Substitutions in a minibinder against a Xanthomonadaceae 2'-5' RNA ligase

The target is a 2'-5' RNA ligase from Xanthomonadaceae, or possibly one domain of it.

Target sequence: MTTPWPGFSDAHTLVLPLHDAPPGAPLDIDGRRFAPKDELHVTLIGSALGRELHAALGNRREAAVRPAFEALDWSPVRTGVGAVIEKRGRRDDGGAGLVASMIEFVDLPALAFFSRWLGGLLGRQLPVPPPHVTLYTHGCAKGIGIPTEAKLRAWRRGEIDLRALLPG

Starting binder sequence: MSRRRRQLMQRLKKLLKRMKNLMEAYRLFQRHFRRRLRRPSDDDDRRRERRKLRRKQRQLERVYRARLKEYQREAREIRRELRRL

Co-folded model of the target and the binder:
Amino acid sequence: MTTPWPGFSDAHTLVLPLHDAPPGAPLDIDGRRFAPKDELHVTLIGSALGRELHAALGNRREAAVRPAFEALDWSPVRTGVGAVIEKRGRRDDGGAGLVASMIEFVDLPALAFFSRWLGGLLGRQLPVPPPHVTLYTHGCAKGIGIPTEAKLRAWRRGEIDLRALLPG
Amino acid sequence: MSRRRRQLMQRLKKLLKRMKNLMEAYRLFQRHFRRRLRRPSDDDDRRRERRKLRRKQRQLERVYRARLKEYQREAREIRRELRRL
């Protein structure tokens, strides 16, 4: 299965689209209303890393990254295991406060190879971001970028039973 | 000038480490390509996929060589400055 090159966004992100149906309805979790995402994806390059690549490579960024993407097998496997993550950040209403996401962990071995290549382009070792898909958000519709395992551990709050949320 | 020489030597050491990181990343991809290209293929669909993979390998190699040359140019510039001290 060949995955088309997704291209960098205006925010300097690179994402792997998933074609699974997104969740249909909001949820209440611990007194907070979580809004469903209207599309699902796995972030391969977050905005901070994308800006760093742009700063280093300029208009050569796509030519440097695209061949590595196209050389790898992007076959994500959703695990059924989820978590709520929470941090302080800018809310969509303009204020500072807590933002949260409900995520599902994804098995995606290609991301480790890809991250190694990106580090080579930048001249440094990169952590492999924990692969995941965001299913629901609270406070910030864009969700929460998770660049490292350490950030995931710092932000994780409680386990979510995805069987109750995604019946069938 | 001893301080300036130390700064340049430190920058050169970091640059050589960056080159090593790039070379190691490329070697991992070479191993990946080698494993995929060794699989026997008896039909046209598999031969077509192997040709596509070889094209991707060549594209990645061009990127690797271009980036390595950039680091090498930077190293030469630092070495020239060290000689002027």
């Amino acid at each position: 299965m060949t995955t088309p090159w997704p291209g960098f966004s205006d925010a300097h992100t690179l994402v792997l689209p998933l074609h699974d149906a997104p969740p249909g309805a909001p949820l209440d979790i611990d007194g907070r209303r979580f809004a469903p995402k209207d599309e699902l994806h796995v972030t391969l390059i977050g905005s901070a890393l994308g800006r760093e690549l742009h700063a280093a490579l300029g208009n050569r960024r796509e030519a440097a990254v695209r061949p590595a993407f196209e050389a790898l097998d992007w076959s994500p496997v959703r695990t059924g295991v989820g978590a709520v993550i929470e941090k302080r950040g800018r809310r969509d209403d303009g204020g500072a406060g807590l933002v949260a996401s409900m995520i599902e962990f994804v098995d995606l071995p290609a991301l480790a190879f890809f991250s190694r290549w990106l580090g080579g382009l930048l001249g440094r070792q990169l952590p492999v971001p924990p692969p995941h898909v965001t299913l629901y958000t609270h406070g910030c519709a864009k969700g929460i970028g998770i660049p490292t395992e350490a950030k995931l551990r710092a932000w994780r709050r409680g386990e979510i039973d995805l069987r109750a949320l995604l019946p069938g | 000038m001893s301080r300036r020489r130390r700064q340049l030597m430190q920058r050169l050491k970091k640059l050589l480490k960056r080159m090593k990181n790039l070379m190691e990343a490329y070697r991992l991809f070479q191993r990946h390509f080698r494993r995929r290209l060794r699989r026997p293929s008896d039909d046209d669909d598999r031969r077509r996929e192997r040709r596509k993979l070889r094209r991707k390998q060549r594209q990645l190699e061009r990127v690797y060589r271009a980036r390595l040359k950039e680091y090498q140019r930077e190293a030469r510039e630092i070495r020239r400055e060290l000689r002027r001290l």

All structures and binding outcomes here are computed predictions, without experimental support.

The first variant, Arg18→His in the binder's first helix, appears unfavorable to predicted binding relative to the parent sequence, the best design so far. Arginine lies against target Gly123, in a loop. Histidine keeps that contact and adds a hydrogen bond to the glycine backbone, so the contacts do not explain the decline.

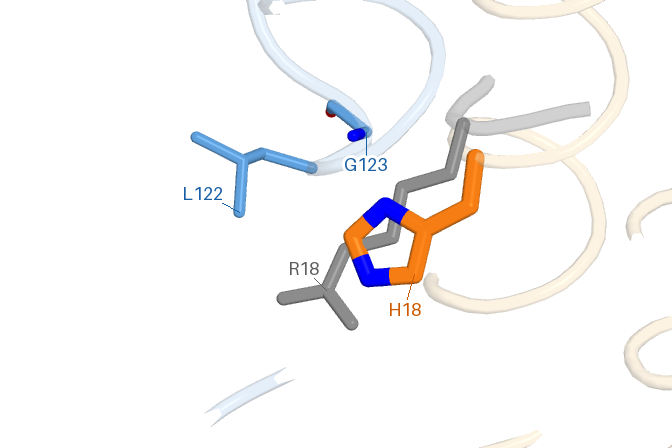
Arg18→His near target Leu122 and Gly123, with the old side chain gray, the new one orange and target residues blue. Here and below, any dashes link polar atoms that lie close in one sampled model; the text follows the consensus of the predictions, so the two can differ.

Tyr64→Trp, in the second helix, brings a predicted loss of affinity. Both rings contact target Trp117, but binder Leu22 loses its contact with that residue while binder Leu28 gains one with target Phe113. The larger ring may disturb the surrounding packing.

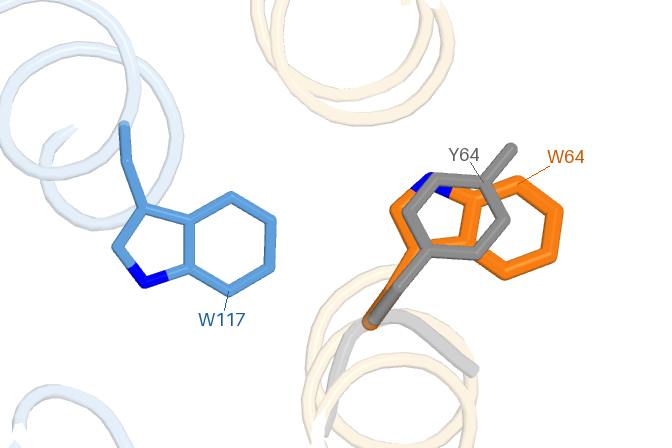
Tyr64→Trp beside target Trp117.

Val63→Thr with Tyr64→Phe is a predicted regression from the parent sequence. Threonine retains valine's contacts with target Ala64 and Trp117, whereas phenylalanine only grazes Trp117; binder Leu28 again reaches target Phe113. Either the added polarity at 63 or the looser packing at 64 could be responsible.

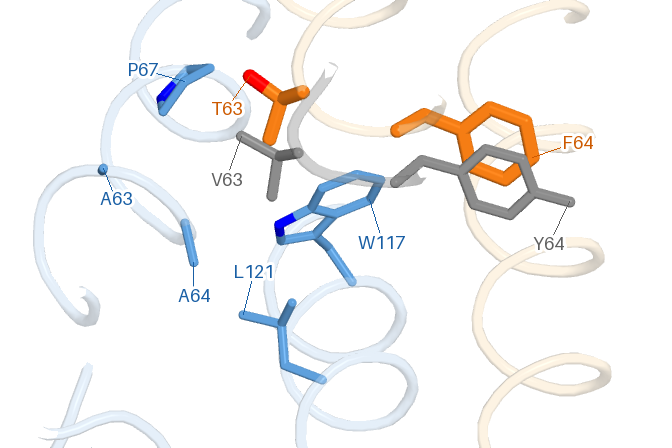
Val63→Thr and Tyr64→Phe with target Ala64, Pro67, Trp117 and Leu121.

Substituting Glu70→Tyr yields a weaker predicted binder. The glutamate forms a salt bridge with target Arg60, while tyrosine finds no stable partner, and binder Leu22 loses contact with target Trp117. Binder Arg67 no longer sits near the like charge of Arg60, but this apparently does not offset the missing bridge.

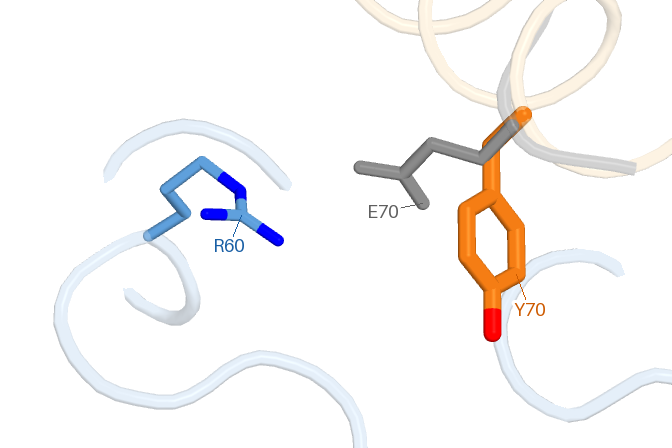
Glu70→Tyr near target Arg60.

With Val63→Met, the binder is expected to bind far worse. Valine fits against target Ala64 and Trp117, whereas the methionine variant cannot be placed reliably on the target. The site may lack room for a longer side chain.

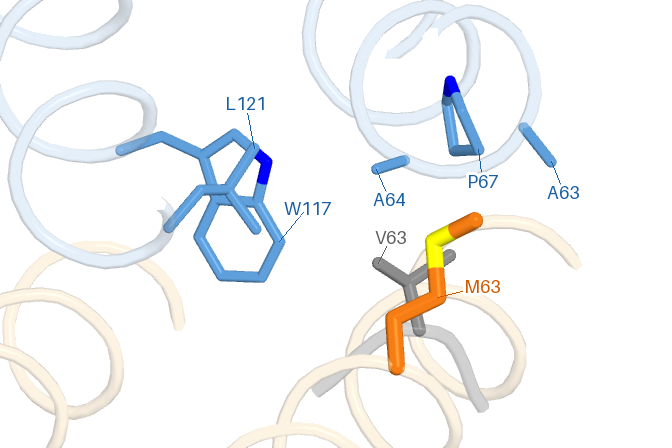
Val63→Met with target Ala64, Pro67, Trp117 and Leu121.

The pair His32→Val and Val63→Tyr falls far short of the parent sequence in predicted binding. In the parent, His32 rests on target Leu72 and Val63 on target Ala64 and Trp117; the variant has no dependable bound structure. Crowding at 63 would fit the methionine result, although position 32 may contribute.

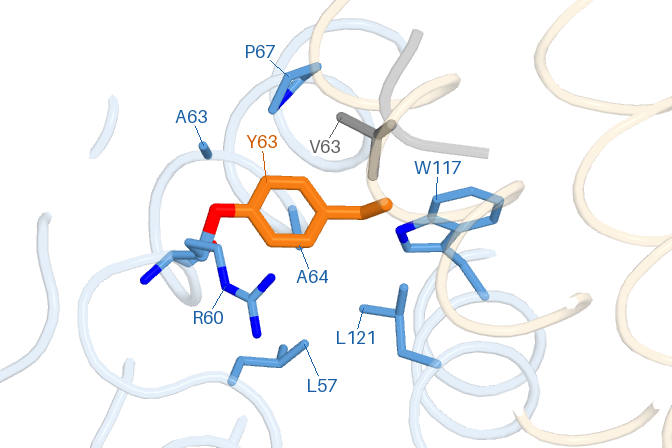
Val63→Tyr with target Ala64, Pro67, Trp117 and Leu121.

Arg18→Asn together with Leu60→Tyr seems strongly unfavorable to predicted binding. Arg18 originally meets target Gly123, and Leu60 sits against the nonpolar group of target Pro67, Ala68 and Trp117. The variant's placement is uncertain, and this pair alone cannot show which substitution is responsible.

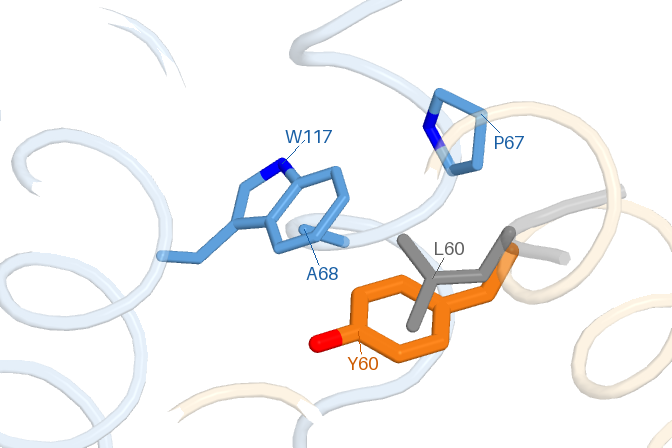
Leu60→Tyr with target Pro67, Ala68 and Trp117.

Leu22→Asn with Arg67→Val carries a large predicted affinity loss. In the parent sequence, Leu22 covers target Trp117 and Gly120, and Arg67 hydrogen bonds to the backbone of target Leu121. Asparagine is more polar than leucine, and valine's side chain cannot donate a hydrogen bond. Either could explain why no credible complex emerges.

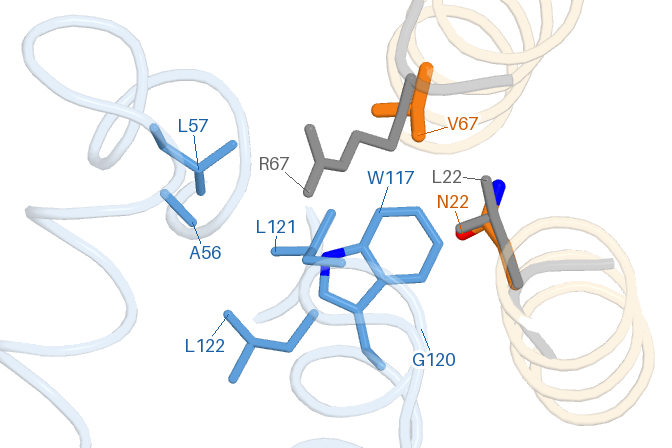
Leu22→Asn and Arg67→Val with target Leu57, Trp117, Gly120 and Leu121.

Gln59→Met with Leu60→Gln is a step down in modelled binding. Methionine keeps glutamine's contact with target Pro67, while the new Gln60 retains target Ala68 and Trp117 but loses Pro67. A polar amide plausibly suits this nonpolar patch less well than leucine, although the two effects are not separated.

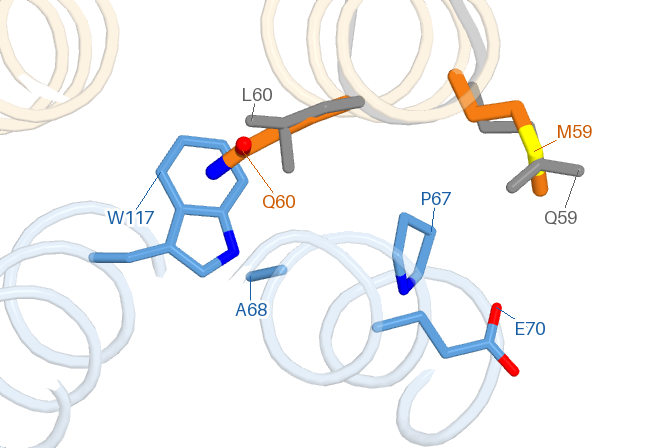
Gln59→Met and Leu60→Gln with target Pro67, Ala68, Glu70 and Trp117.

Introducing Glu70→Ala weakens predicted binding. The salt bridge to target Arg60 disappears with no replacement, and binder Arg67 again ceases to lie near that arginine. Since a small neutral residue does poorly as well as a large one, the missing negative charge is the likely cause.

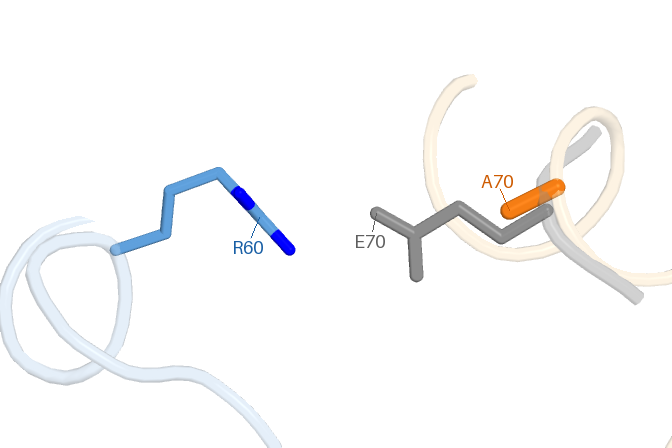
Glu70→Ala near target Arg60.

As for Phe33→Tyr with Tyr64→Trp, the binder is predicted to bind much worse. The original rings contact target Ala71 and Trp117, respectively, and the variant has no trustworthy binding mode. Trp64 alone costs less, which suggests that the hydroxyl at 33 adds a penalty, at least in this combination.

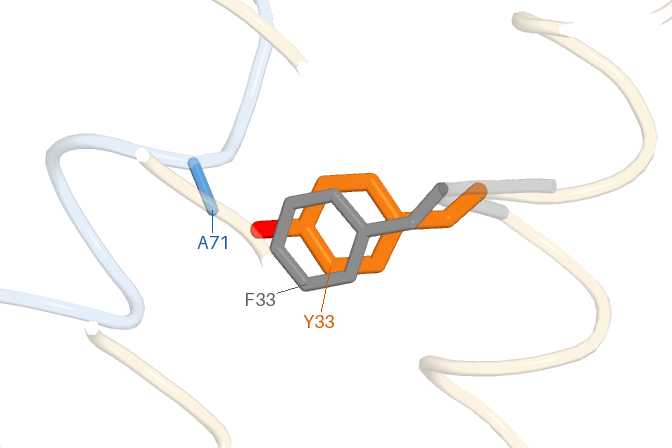
Phe33→Tyr beside target Ala71.

Leu60→Tyr on its own greatly underperforms the parent sequence in predicted binding. Leucine's fit against target Pro67, Ala68 and Trp117 gives way to an unresolved binding mode, perhaps because the rigid ring is too bulky. This substitution is therefore enough to account for the earlier result with Arg18→Asn.

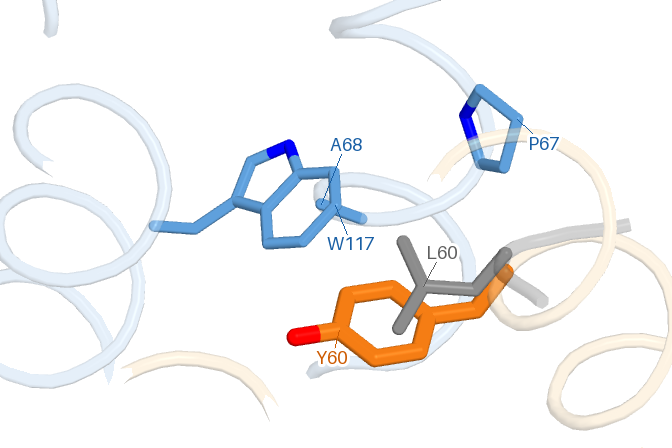
Leu60→Tyr with target Pro67, Ala68 and Trp117.

Arg5→Lys appears inconsequential for predicted binding and is not retained. Neither residue makes lasting contact with the target, and the positive charge is conserved. A hydrogen bond from binder Lys56 to the backbone of target Glu70 is lost without evident cost.

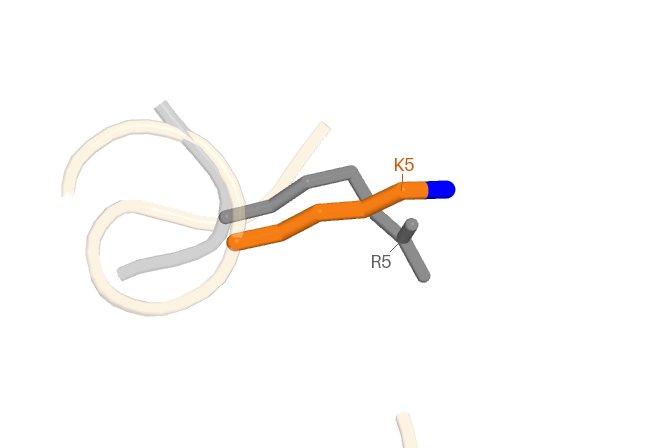
Arg5→Lys, with no target residue near enough to be drawn.

Glu70→Leu shows a large drop in predicted affinity. Leucine cannot form the salt bridge with target Arg60 and makes no persistent contact in its place. This agrees with the other neutral replacements, although the contacts do not explain why leucine costs more.

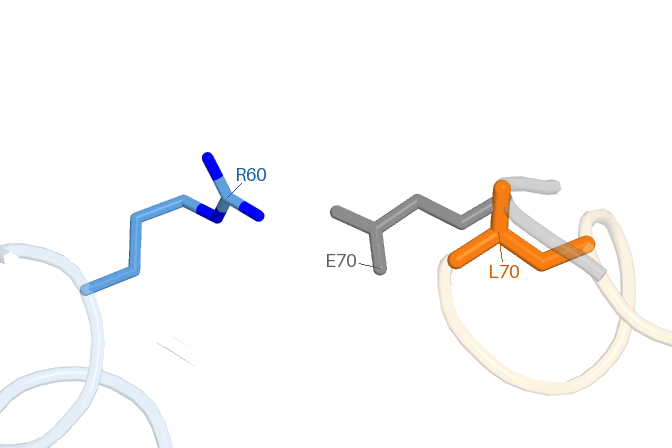
Glu70→Leu near target Arg60.

Phe33→Trp marks a predicted decline from the parent sequence. Phenylalanine touches target Ala71, but tryptophan has no consistent contact. Binder Lys56 trades its backbone hydrogen bond to target Glu70 for a salt bridge and reaches target Ala71. Binder His32 gains target Phe113, while binder Tyr71 loses its hydrogen bond to target Leu121. The larger ring may fit poorly enough to shift the interface.

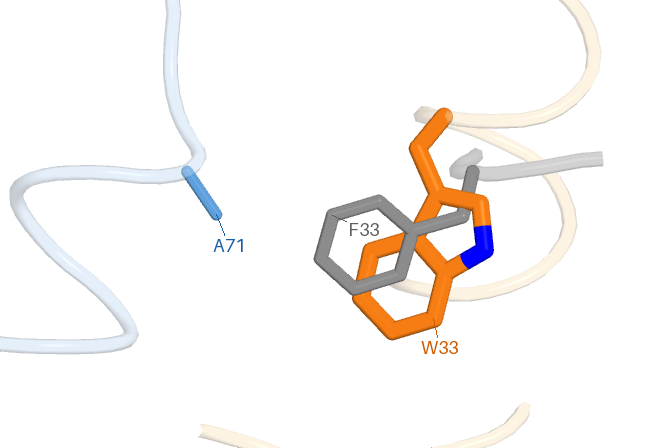
Phe33→Trp near target Ala71.

Substituting Asn21→Tyr gives a stronger predicted binder, which becomes the parent sequence. Asparagine only brushes target Gly120, Gly123, Arg124 and Gln125, whereas tyrosine packs against the last three, all in a loop. Binder Leu28 also gains target Phe113. The broad ring probably fills underused space, outweighing the loss of binder Leu22's contact with target Trp117 and binder Glu24's salt bridge to target Arg116.

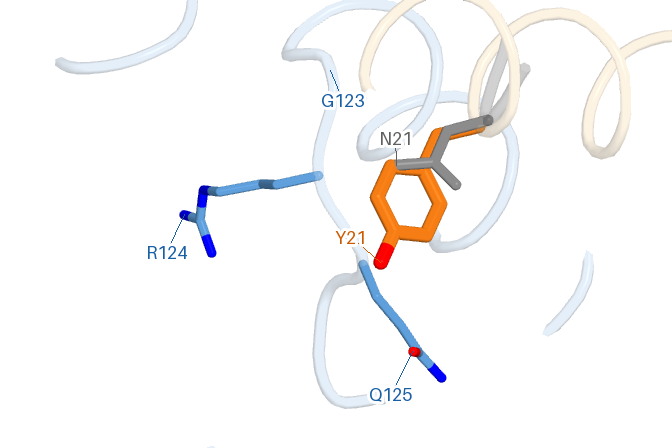
Asn21→Tyr with target Gly123, Arg124 and Gln125.

With Arg18→Gln and Gln59→Ala added to the Tyr21 parent, the binder is expected to bind better, and both are carried forward. The smaller side chains preserve the respective contacts with target Gly123 and Pro67, and binder Arg67 gains packing against target Leu121. The contacts offer little further explanation, and neither substitution can be credited alone.

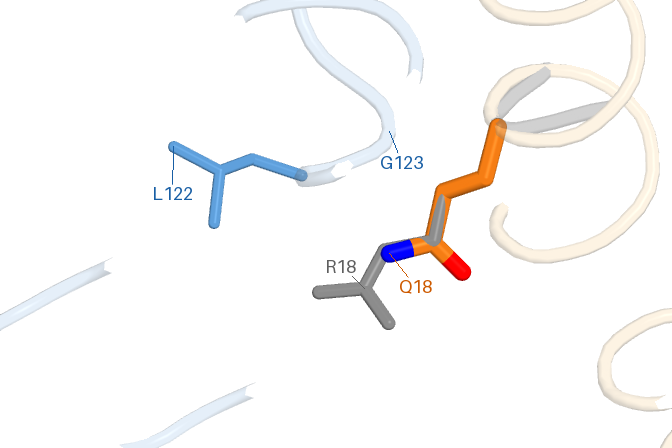
Arg18→Gln near target Leu122 and Gly123.

His32→Asn roughly matches the parent sequence in predicted binding and is not adopted. In this parent, histidine hydrogen bonds to the backbone of target Ala71 and contacts target Leu72 and Phe113; asparagine keeps only Phe113. Binder Arg67 loses contact with target Leu57, while binder Tyr71 gains a hydrogen bond to the backbone of target Gly120, which may partly compensate.

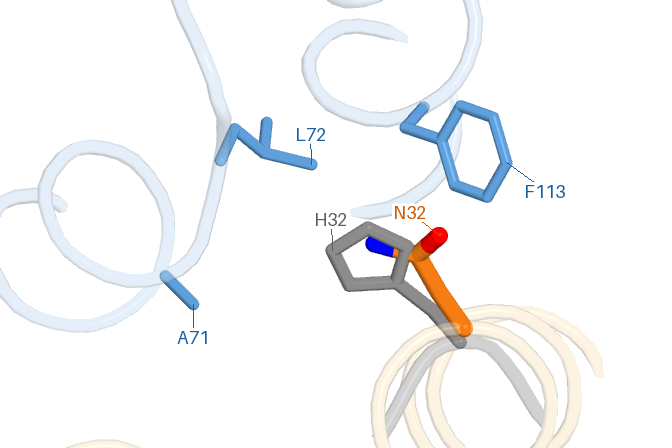
His32→Asn with target Ala71, Leu72 and Phe113.

The best design overall carries Arg18→Gln, Asn21→Tyr and Gln59→Ala. Its interface is modelled with confidence, and its predicted binding is far better than that of the starting design.

Final binder sequence: MSRRRRQLMQRLKKLLKQMKYLMEAYRLFQRHFRRRLRRPSDDDDRRRERRKLRRKQRALERVYRARLKEYQREAREIRRELRRL

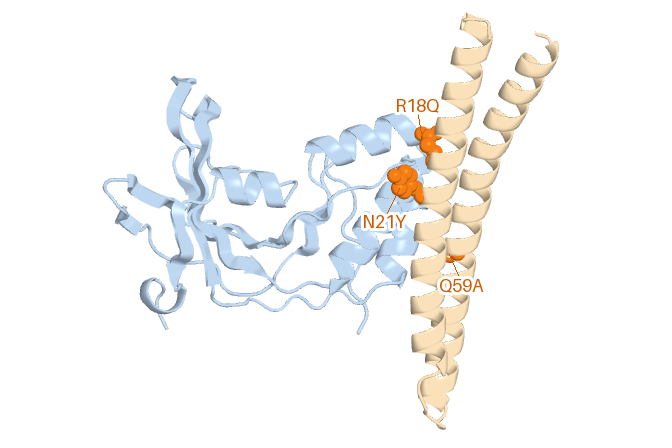
The final complex, with the target pale blue, the binder pale orange and the side chains that differ from the start as orange spheres.

The predictions favor a closely fitted nonpolar core around target Trp117 and the neighboring Ala64, Pro67, Ala68 and Ala71. Binder Leu60 and Val63 supply compact aliphatic side chains, and Phe33 a ring of moderate size. Ala25, Tyr26, Leu28 and Phe29 complete this surface, although they are not varied here. Around the core, the predictions favor an aromatic residue at binder position 21 against the target's Gly123–Gln125 loop, and a negative charge at 70 opposite target Arg60. Binder Arg36, Lys56, Arg67 and Tyr71 add hydrogen bonds to the target backbone. Gln18 and Ala59 are favored as a pair, while position 32 tolerates asparagine and position 5 lysine.

The changes to avoid, on these predictions, are larger side chains at binder positions 33, 60, 63 and 64, neutral residues at 70, and histidine at 18. Polar replacements at 22, 60 and 63 also look unfavorable, although the evidence for asparagine, glutamine and threonine at those respective positions comes only from paired substitutions.